Client: The target is a toxin from Gammaproteobacteria, possibly one domain of it: MSEYRLSEAAEQDLRDMYEFGFREFGELQADQFYNKLFDRIELMIDSPMLGKAADEIYPGLRRFEFTPYVVFYQIKDYGIYVLRLLRQSQIVKARHFETSLESDS

The starting nanobody is: QVQLQESGGGLVQAGGSLRLSCAASGRTYLILVMGWFRQAPGKEREFVAAVLWIIGITYYADSVKGRFTISRDNAKNTVFLQMNSLKPEDTAVYYCAGLRDADYYTNAEDYDYWGKGTQVTVSS

Computed backbone of the complex, before any changes:
């Protein structure tokens, strides 16, 4: 396993996260938070089982915490597929992931 | 391992336009920032523009704001620099560069991957 891929929804979630952080805390903090997230994604590529199963939400879904967010992903033959980045306080339902799924599971 | 290759340079009259391209290949998911730098004869490389590779947020040096536009393609394997209202002062070798971190994107010494450069010459 050597790479990650992002759904279109996850890319938008990342943009929203960055723009929120930039507006509230400034560019330096937004950049640092963005870097730390991708450091964690790189760790998850190497050790995808470090996250937790989230099958109760959608079969095959996994998650890891990155406060104040949760990153939802699936394990794939190439590495990980990141479906969403959602706030920890958010009520999460299966519909949040249905349009983000790769067809080749 | 990432490879970067610039194209689109050339000779243009002042006030003209050029569009530079930079094709990225290899492990491009390692890149968080794509940047353009330029180097005139006898000068240090200077920052021109950068884009956060994945989310498309852009930054510019003051000397090019309003004239240059950095962008990326949908497949995230090519970055562009649209250069309008060119001046003789824009004459330089333009370099595409890739950076694994999102901070310090204006500092050439921190970039991890570099193209070979493409010459832009603006005649008066």

Consultant: All the structures and binding changes here are computed predictions, not measurements.

Client: Numbering sequentially along each chain, the first mutant is D101N, in the binder's CDR3. Asp101 only grazes the target's Asn35. What happens?

Consultant: Predicted binding is essentially unchanged. Asn101 is just as loosely associated with Asn35, so removing the charge alone seems to do little here. The starting sequence remains the working design.

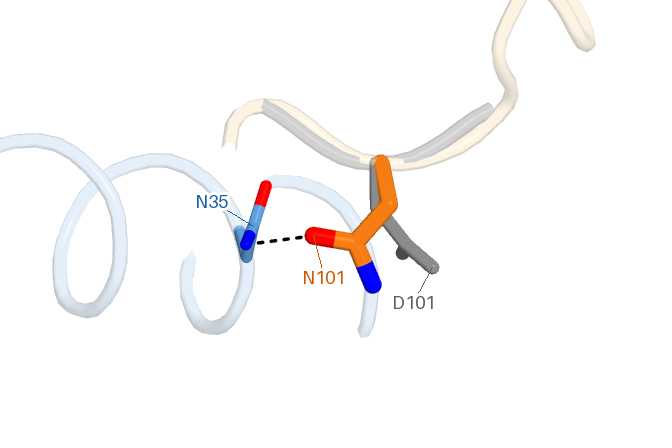
D101N is shown by the target's Asn35, with the old side chain gray, the new one orange and the target residue blue. The close-ups each come from a single predicted structure, whose polar contacts are dashed; the text counts only contacts that most of the models share.

Client: What about A102V, next door? Ala102 hydrogen-bonds to the target's Asn35 through its backbone.

Consultant: That swap is predicted to boost binding. Val102 keeps the backbone bond and rests against Asp31 and Tyr34 on the target helix, so its branched side chain probably fills space that alanine leaves open. Elsewhere, the binder's Lys76 loses a salt bridge to the target's Glu11, and the binder's Asp103 comes near the like-charged Asp31. A102V enters the working design.

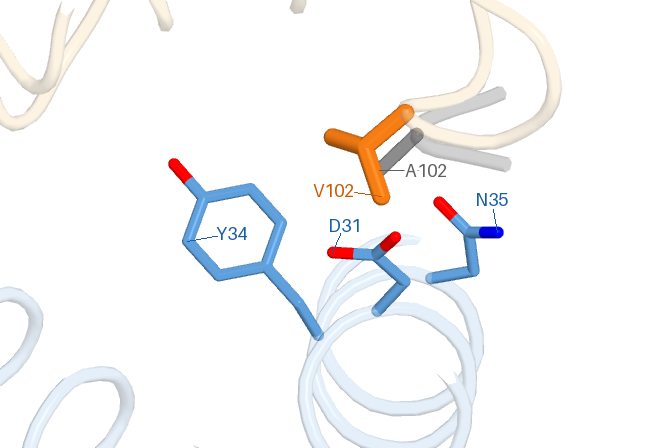
A102V is shown with the target's Asp31, Tyr34 and Asn35.

Client: In CDR1, Leu32 lies against the target's Tyr34 and Phe38. How does L32D fare?

Consultant: It is predicted to bind far worse, and Leu32 stays. The mutant cannot be placed reliably on the target, so its contacts are unknown. A likely cause is the cost of drawing a charged carboxylate out of water to face two aromatic rings.

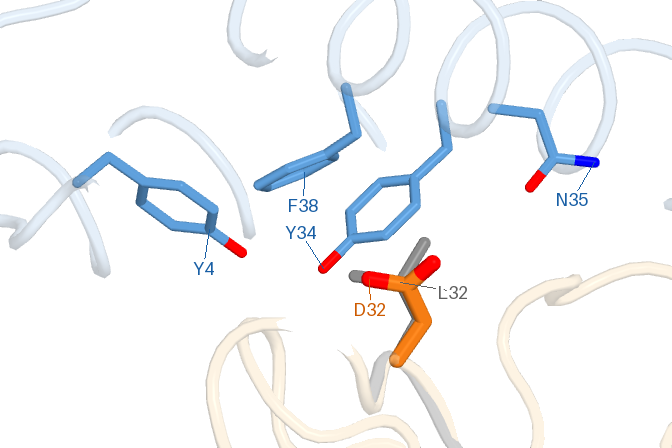
L32D is laid onto the earlier design's pose, by the target's Tyr4, Tyr34, Asn35 and Phe38.

Client: Back at Asp101, with its faint contact to the target's Asn35, what does D101T do?

Consultant: It comes out ahead in the prediction and is kept. Thr101 also only brushes Asn35, but the close approach between the binder's Asp103 and the target's Asp31 is gone. Since asparagine removes the same charge without benefit, threonine's branched shape may be adjusting the loop. Its direct contact does not explain the result.

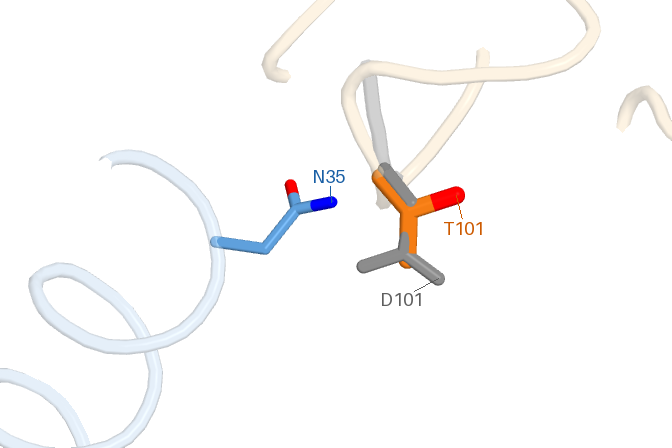
D101T is shown beside the target's Asn35.

Client: Suppose L32W comes together with I57V. Leu32 touches the target's Tyr34 and Phe38, while Ile57, in CDR2, touches its Tyr18.

Consultant: The pair brings a large predicted loss, and neither swap is kept. No trustworthy model of the complex emerges. Tryptophan may be too bulky for leucine's place, and valine may cover less of Tyr18, but their effects cannot be separated.

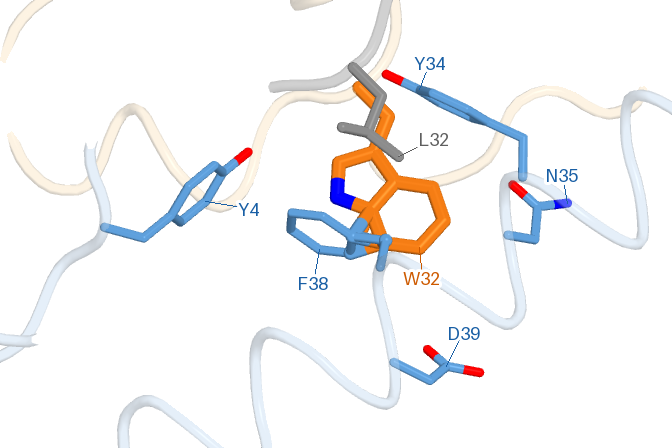
L32W is shown among the target's Tyr4, Tyr34, Asn35, Phe38 and Asp39.

Client: And L32N, replacing that same leucine against the target's Tyr34 and Phe38?

Consultant: This mutant ranks far lower, so leucine remains. Asn32 hardly reaches the target's Tyr4, Tyr34 and Phe38, and the binder's Tyr29 loses its backbone hydrogen bond to Tyr4. Asparagine is neutral and close to leucine in size, which suggests that avoiding charge is not enough: this aromatic patch seems to need a nonpolar partner.

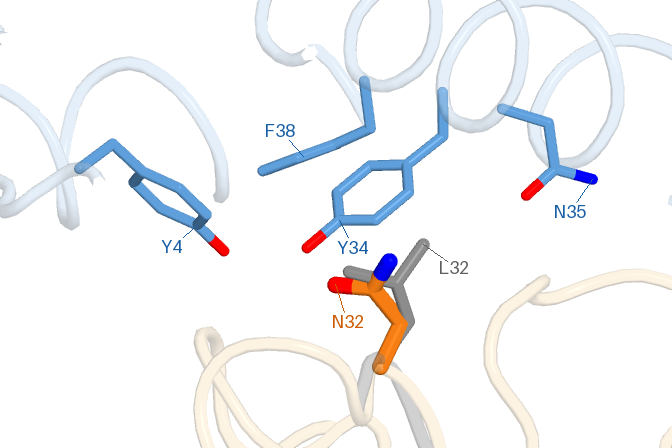
L32N is shown with the target's Tyr4, Tyr34, Asn35 and Phe38.

Client: In CDR2, Leu52 leans on the target's Tyr18. What comes of L52M?

Consultant: A predicted gain, which the working design takes up. Met52 touches both Tyr18 and the target's Tyr34, probably because its longer, flexible side chain can span the two rings. The binder's Ile54 also picks up a contact with the target's Glu11, and the binder's Arg100 recovers a salt bridge to the target's Glu42 that is present in the starting design.

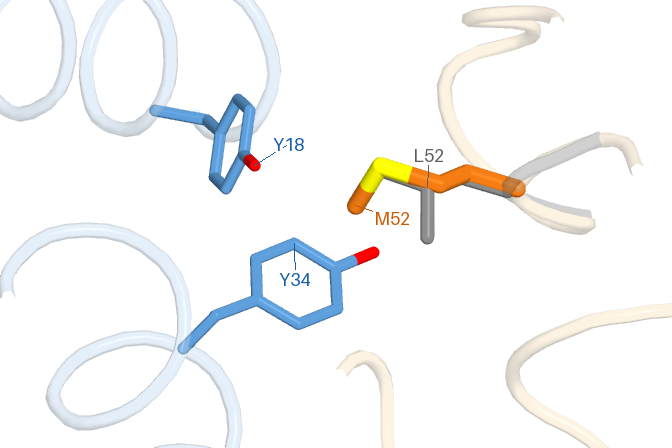
L52M is shown with the target's Tyr18 and Tyr34.

Client: With Met52 in place, Leu32 still sits against the target's Tyr34 and Phe38. How does L32N do in this setting?

Consultant: It is predicted to diminish binding again, though less severely, and is dropped. Asn32 makes only glancing contact with the target's Tyr4, Tyr34 and Phe38. The binder's Ile54 gains a contact with Tyr4, but that apparently cannot replace leucine's hydrophobic packing.

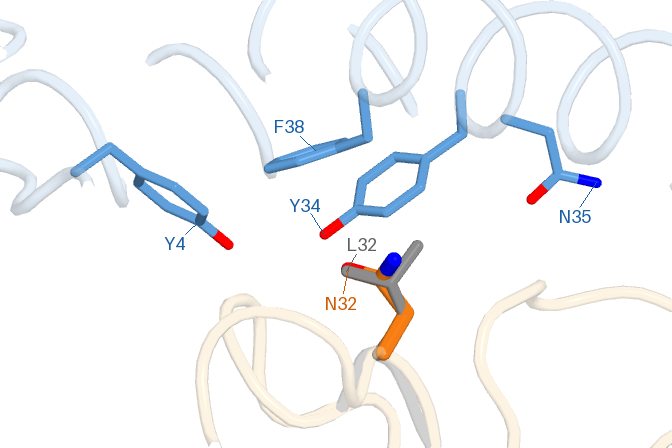
L32N is shown near the target's Tyr4, Tyr34, Asn35 and Phe38.

Client: Tyr59, in CDR2, now only skims the target's Tyr18 and Glu27. What about Y59V?

Consultant: The prediction puts it about level with the working design, which keeps Tyr59. Val59 has no consistent contact with the target. Although Tyr59 hydrogen-bonds to Tyr18 in the starting design, its ring seems to contribute little at this stage.

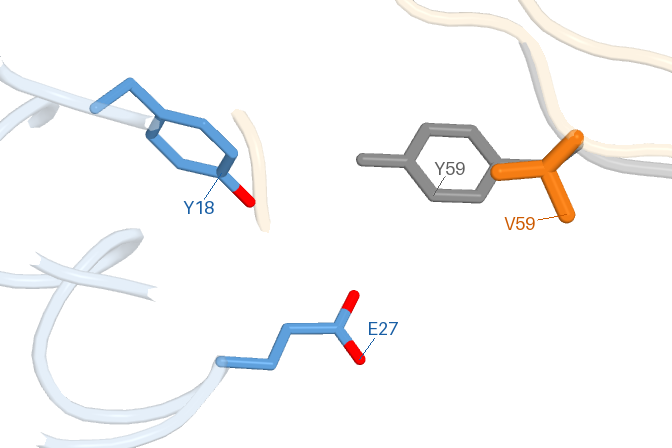
Y59V is shown with the target's Tyr18 and Glu27.

Client: Tyr29, in CDR1, hydrogen-bonds to the backbone of the target's Ser2 and touches its Glu3, Tyr4 and Ile45. Its own backbone also bonds to Tyr4. What does Y29P do?

Consultant: That mutant comes out behind in the prediction and is set aside. Pro29 still touches Tyr4 but loses the other contacts, including both hydrogen bonds, and the binder's Ile54 slips off the target's Glu11. Proline has neither a backbone NH nor a broad aromatic ring, which probably makes it a poor partner for this target strand.

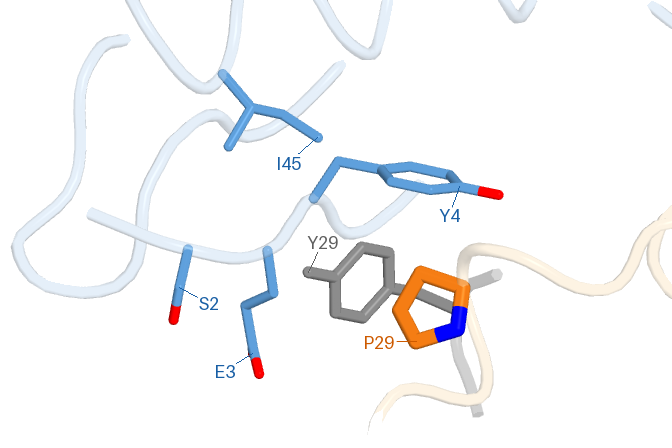
Y29P is shown with the target's Ser2, Glu3, Tyr4 and Ile45.

Client: How about L32F, putting a ring where leucine meets the target's Tyr34 and Phe38?

Consultant: The predicted loss is large, and Leu32 is retained. Phe32 still contacts both rings, but the binder's Tyr29 loses its hydrogen bonds to the target's Ser2 and Tyr4, along with its contact to Glu3. The bigger side chain may push CDR1 away from the strand. Taken with the polar swaps, this suggests that position 32 depends on shape as well as hydrophobicity.

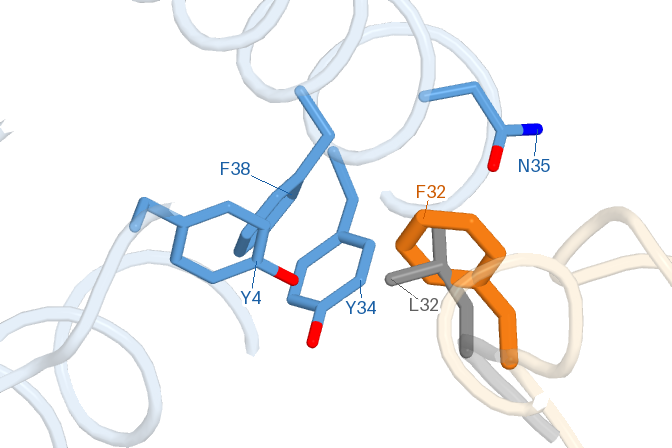
L32F is shown among the target's Tyr4, Tyr34, Asn35 and Phe38.

Client: Take Y29F with I54T. Tyr29 has its contacts to the target's Ser2, Glu3, Tyr4 and Ile45, and Ile54, in CDR2, nestles against the target's Leu6, Glu11 and Phe38.

Consultant: This mutant is predicted to bind worse and is not carried forward. Phe29 lacks the hydroxyl for the Ser2 bond but keeps the rest. Thr54 only brushes the target's Leu6, Glu11, Leu14, Tyr34 and Phe38. A smaller, polar residue could fill that largely hydrophobic site poorly, though either swap might contribute.

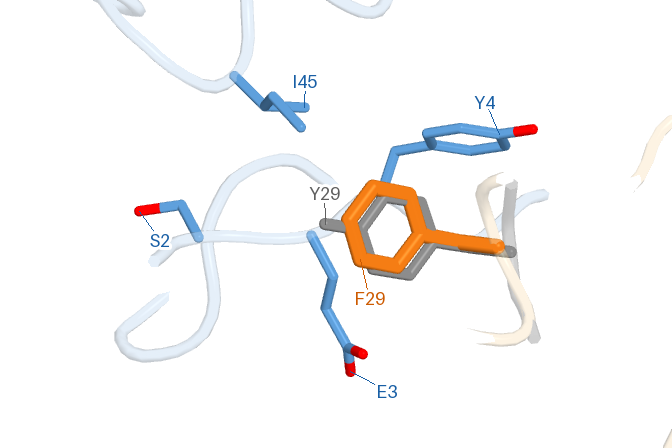
Y29F is shown with the target's Ser2, Glu3, Tyr4 and Ile45.

Client: And Y29F with W53V? Tyr29 starts from the same contacts, while Trp53, in CDR2, has no lasting contact with the target.

Consultant: This pair is predicted to bind better, and both swaps join the working design. Phe29 again keeps everything but the Ser2 bond, and Val53 stays clear of the target. The binder's framework Lys76 regains its salt bridge to the target's Glu11. Val53 might help CDR2 settle, but neither swap appears alone, so neither earns the credit. The contrast does make I54T the likelier cause of the previous loss.

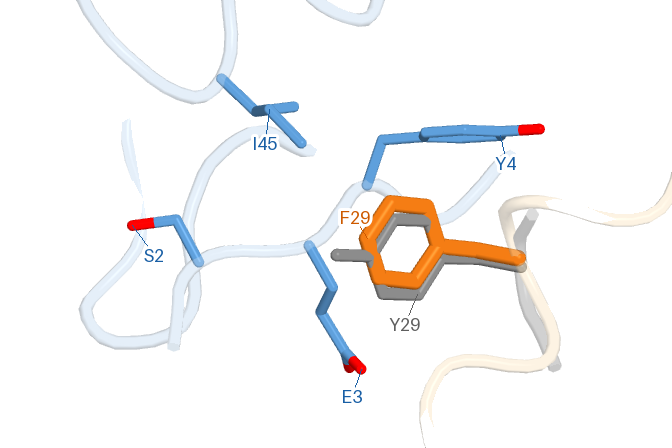
Y29F is shown beside the target's Ser2, Glu3, Tyr4 and Ile45.

Client: Met52 spans the target's Tyr18 and Tyr34. What happens with M52R?

Consultant: There is no clear change in predicted binding, so Met52 stays. Arg52 lies against Tyr18, hydrogen-bonds to it and forms a salt bridge with the target's Asp31, but gives up Tyr34. The new polar bonds may only just repay the lost packing and the cost of partly burying a charge.

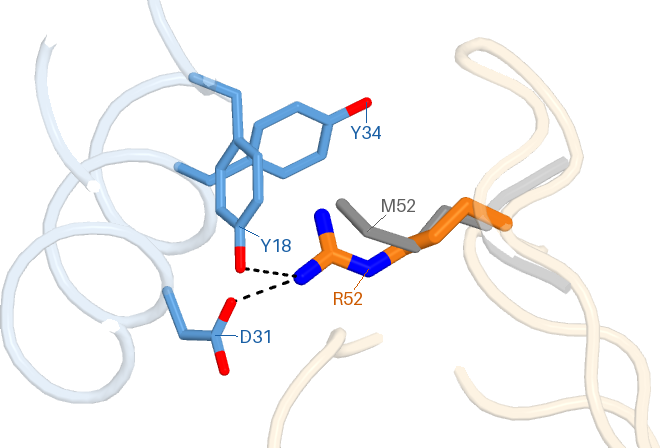
M52R is shown with the target's Tyr18, Asp31 and Tyr34.

Client: Val102 touches the target's Asp31 and Tyr34, with a backbone bond to its Asn35. How does V102E compare?

Consultant: It falls far behind in the prediction, and valine is kept. Glu102 preserves those contacts but puts a negative charge near the target's Glu27 and Asp31, while the binder's Thr101 loses its packing against Asn35. Repulsion from that acidic stretch is the likely reason.

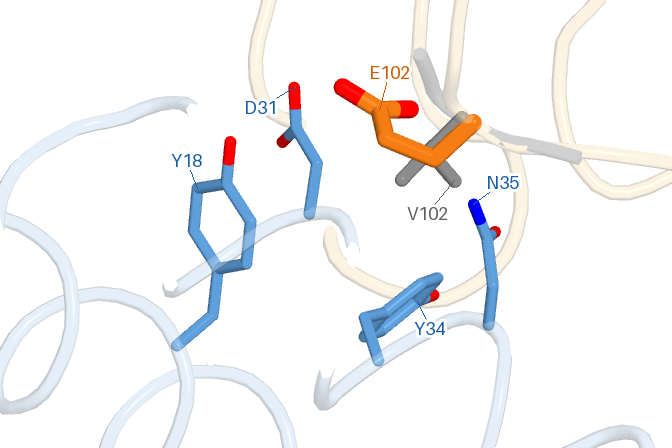
V102E is shown with the target's Tyr18, Asp31, Tyr34 and Asn35.

Client: What about F29W? Phe29 contacts the target's Glu3, Tyr4 and Ile45 and has the backbone bond to Tyr4.

Consultant: The two rank about equally, and Phe29 remains. Trp29 holds on to Glu3, Tyr4 and the backbone bond, though not Ile45. This site seems to accept different aromatic rings without rewarding extra size.

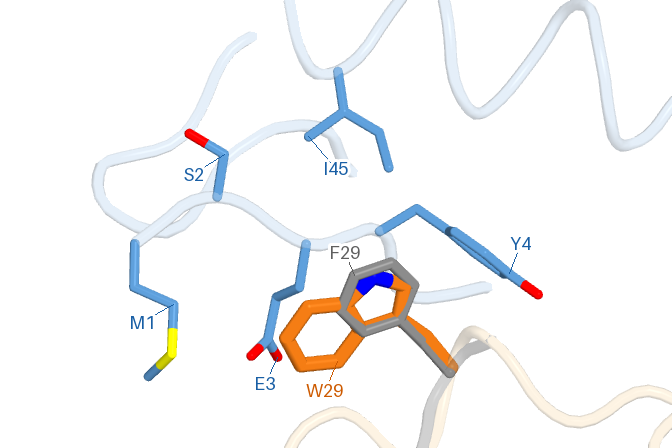
F29W is shown with the target's Met1, Ser2, Glu3, Tyr4 and Ile45.

Client: Ile57 rests on the target's Tyr18. What does I57L do?

Consultant: Predicted binding hardly moves, and the swap is not adopted. Leu57 touches the same ring, so the position of the side chain's branch appears to matter little.

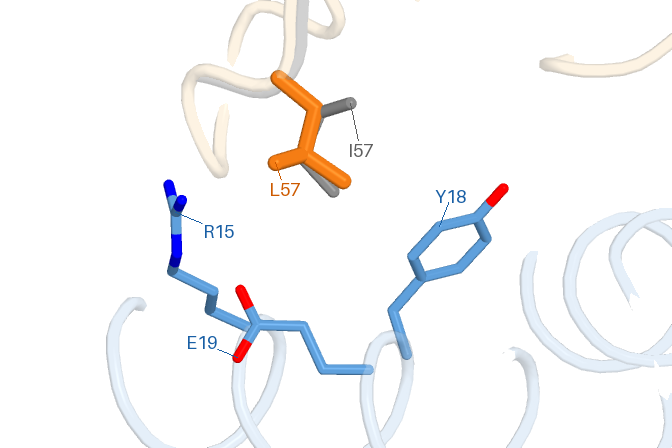
I57L is shown with the target's Arg15, Tyr18 and Glu19.

Client: And I57M, at that same contact with the target's Tyr18?

Consultant: It is also roughly a tie in the prediction, leaving Ile57 in place. Met57 touches only Tyr18. Unlike methionine at position 52, it finds no second partner, which may be why its reach adds nothing.

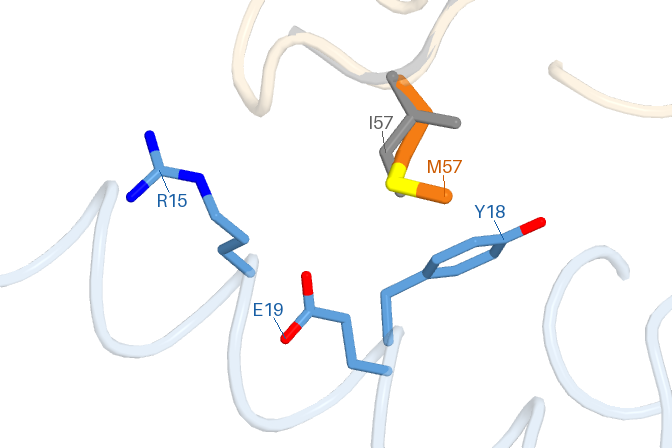
I57M is shown near the target's Arg15, Tyr18 and Glu19.

Client: In CDR3, Asp103 lies against the target's Asp31 and hydrogen-bonds to its Asn35. How does D103N fare?

Consultant: It ranks about the same, and Asp103 stays. Asn103 keeps the bond to Asn35 and loses the contact with Asp31. Any relief from removing a charge near that acid may be offset by the lost contact, or both may simply be minor.

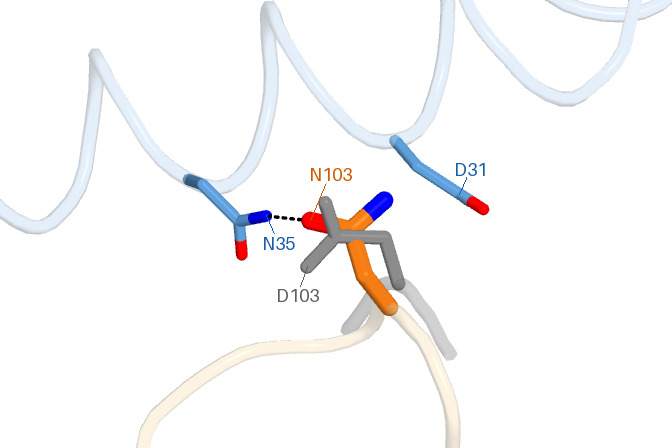
D103N is shown with the target's Asp31 and Asn35.

Client: Which design is best overall?

Consultant: The one carrying Y29F, L52M, W53V, D101T and A102V. It is predicted to bind far better than the start, with a confidently modelled interface. Its sequence is: QVQLQESGGGLVQAGGSLRLSCAASGRTFLILVMGWFRQAPGKEREFVAAVMVIIGITYYADSVKGRFTISRDNAKNTVFLQMNSLKPEDTAVYYCAGLRTVDYYTNAEDYDYWGKGTQVTVSS

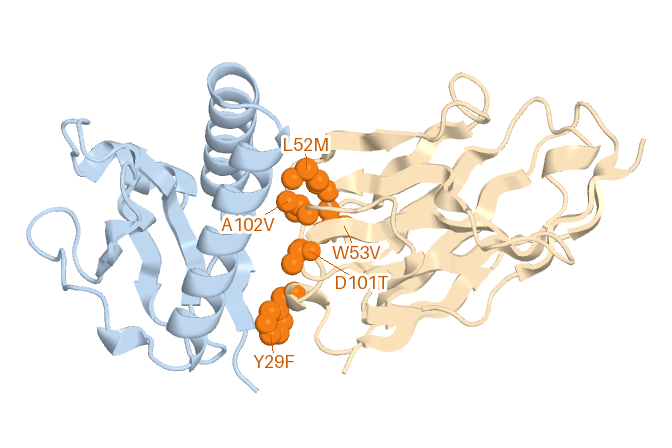
The whole final complex is shown with the target pale blue, the binder pale orange and the side chains that differ from the start as orange spheres.

Client: So what does this target want from a binder?

Consultant: The predictions favor well-fitted nonpolar side chains against the target's Tyr18, Tyr34 and Phe38. Binder position 32 looks the most demanding, with leucine ahead of charged, polar and aromatic replacements. At 52, methionine reaches both tyrosines, and arginine does about as well through different contacts. Isoleucine seems preferable at 54, on the evidence of a paired swap. The binder's Ile55 contacts the target's Leu14, Arg15, Tyr18 and Tyr34, though no mutant tests it.

Along the target strand at Glu3 and Tyr4, they favor an aromatic residue at binder position 29 with its backbone hydrogen bond intact. In CDR3, they favor threonine at 101 and valine at 102, and accept either aspartate or asparagine at 103 for the bond to the target's Asn35. The binder's Lys76 and Arg100 add modelled salt bridges to the target's Glu11 and Glu42, whose worth is untested. Binder positions 57 and 59 are more forgiving.

The swaps to avoid, by these predictions, are polarity or extra bulk at 32, proline at 29, and a negative charge at 102, beside the target's Glu27 and Asp31.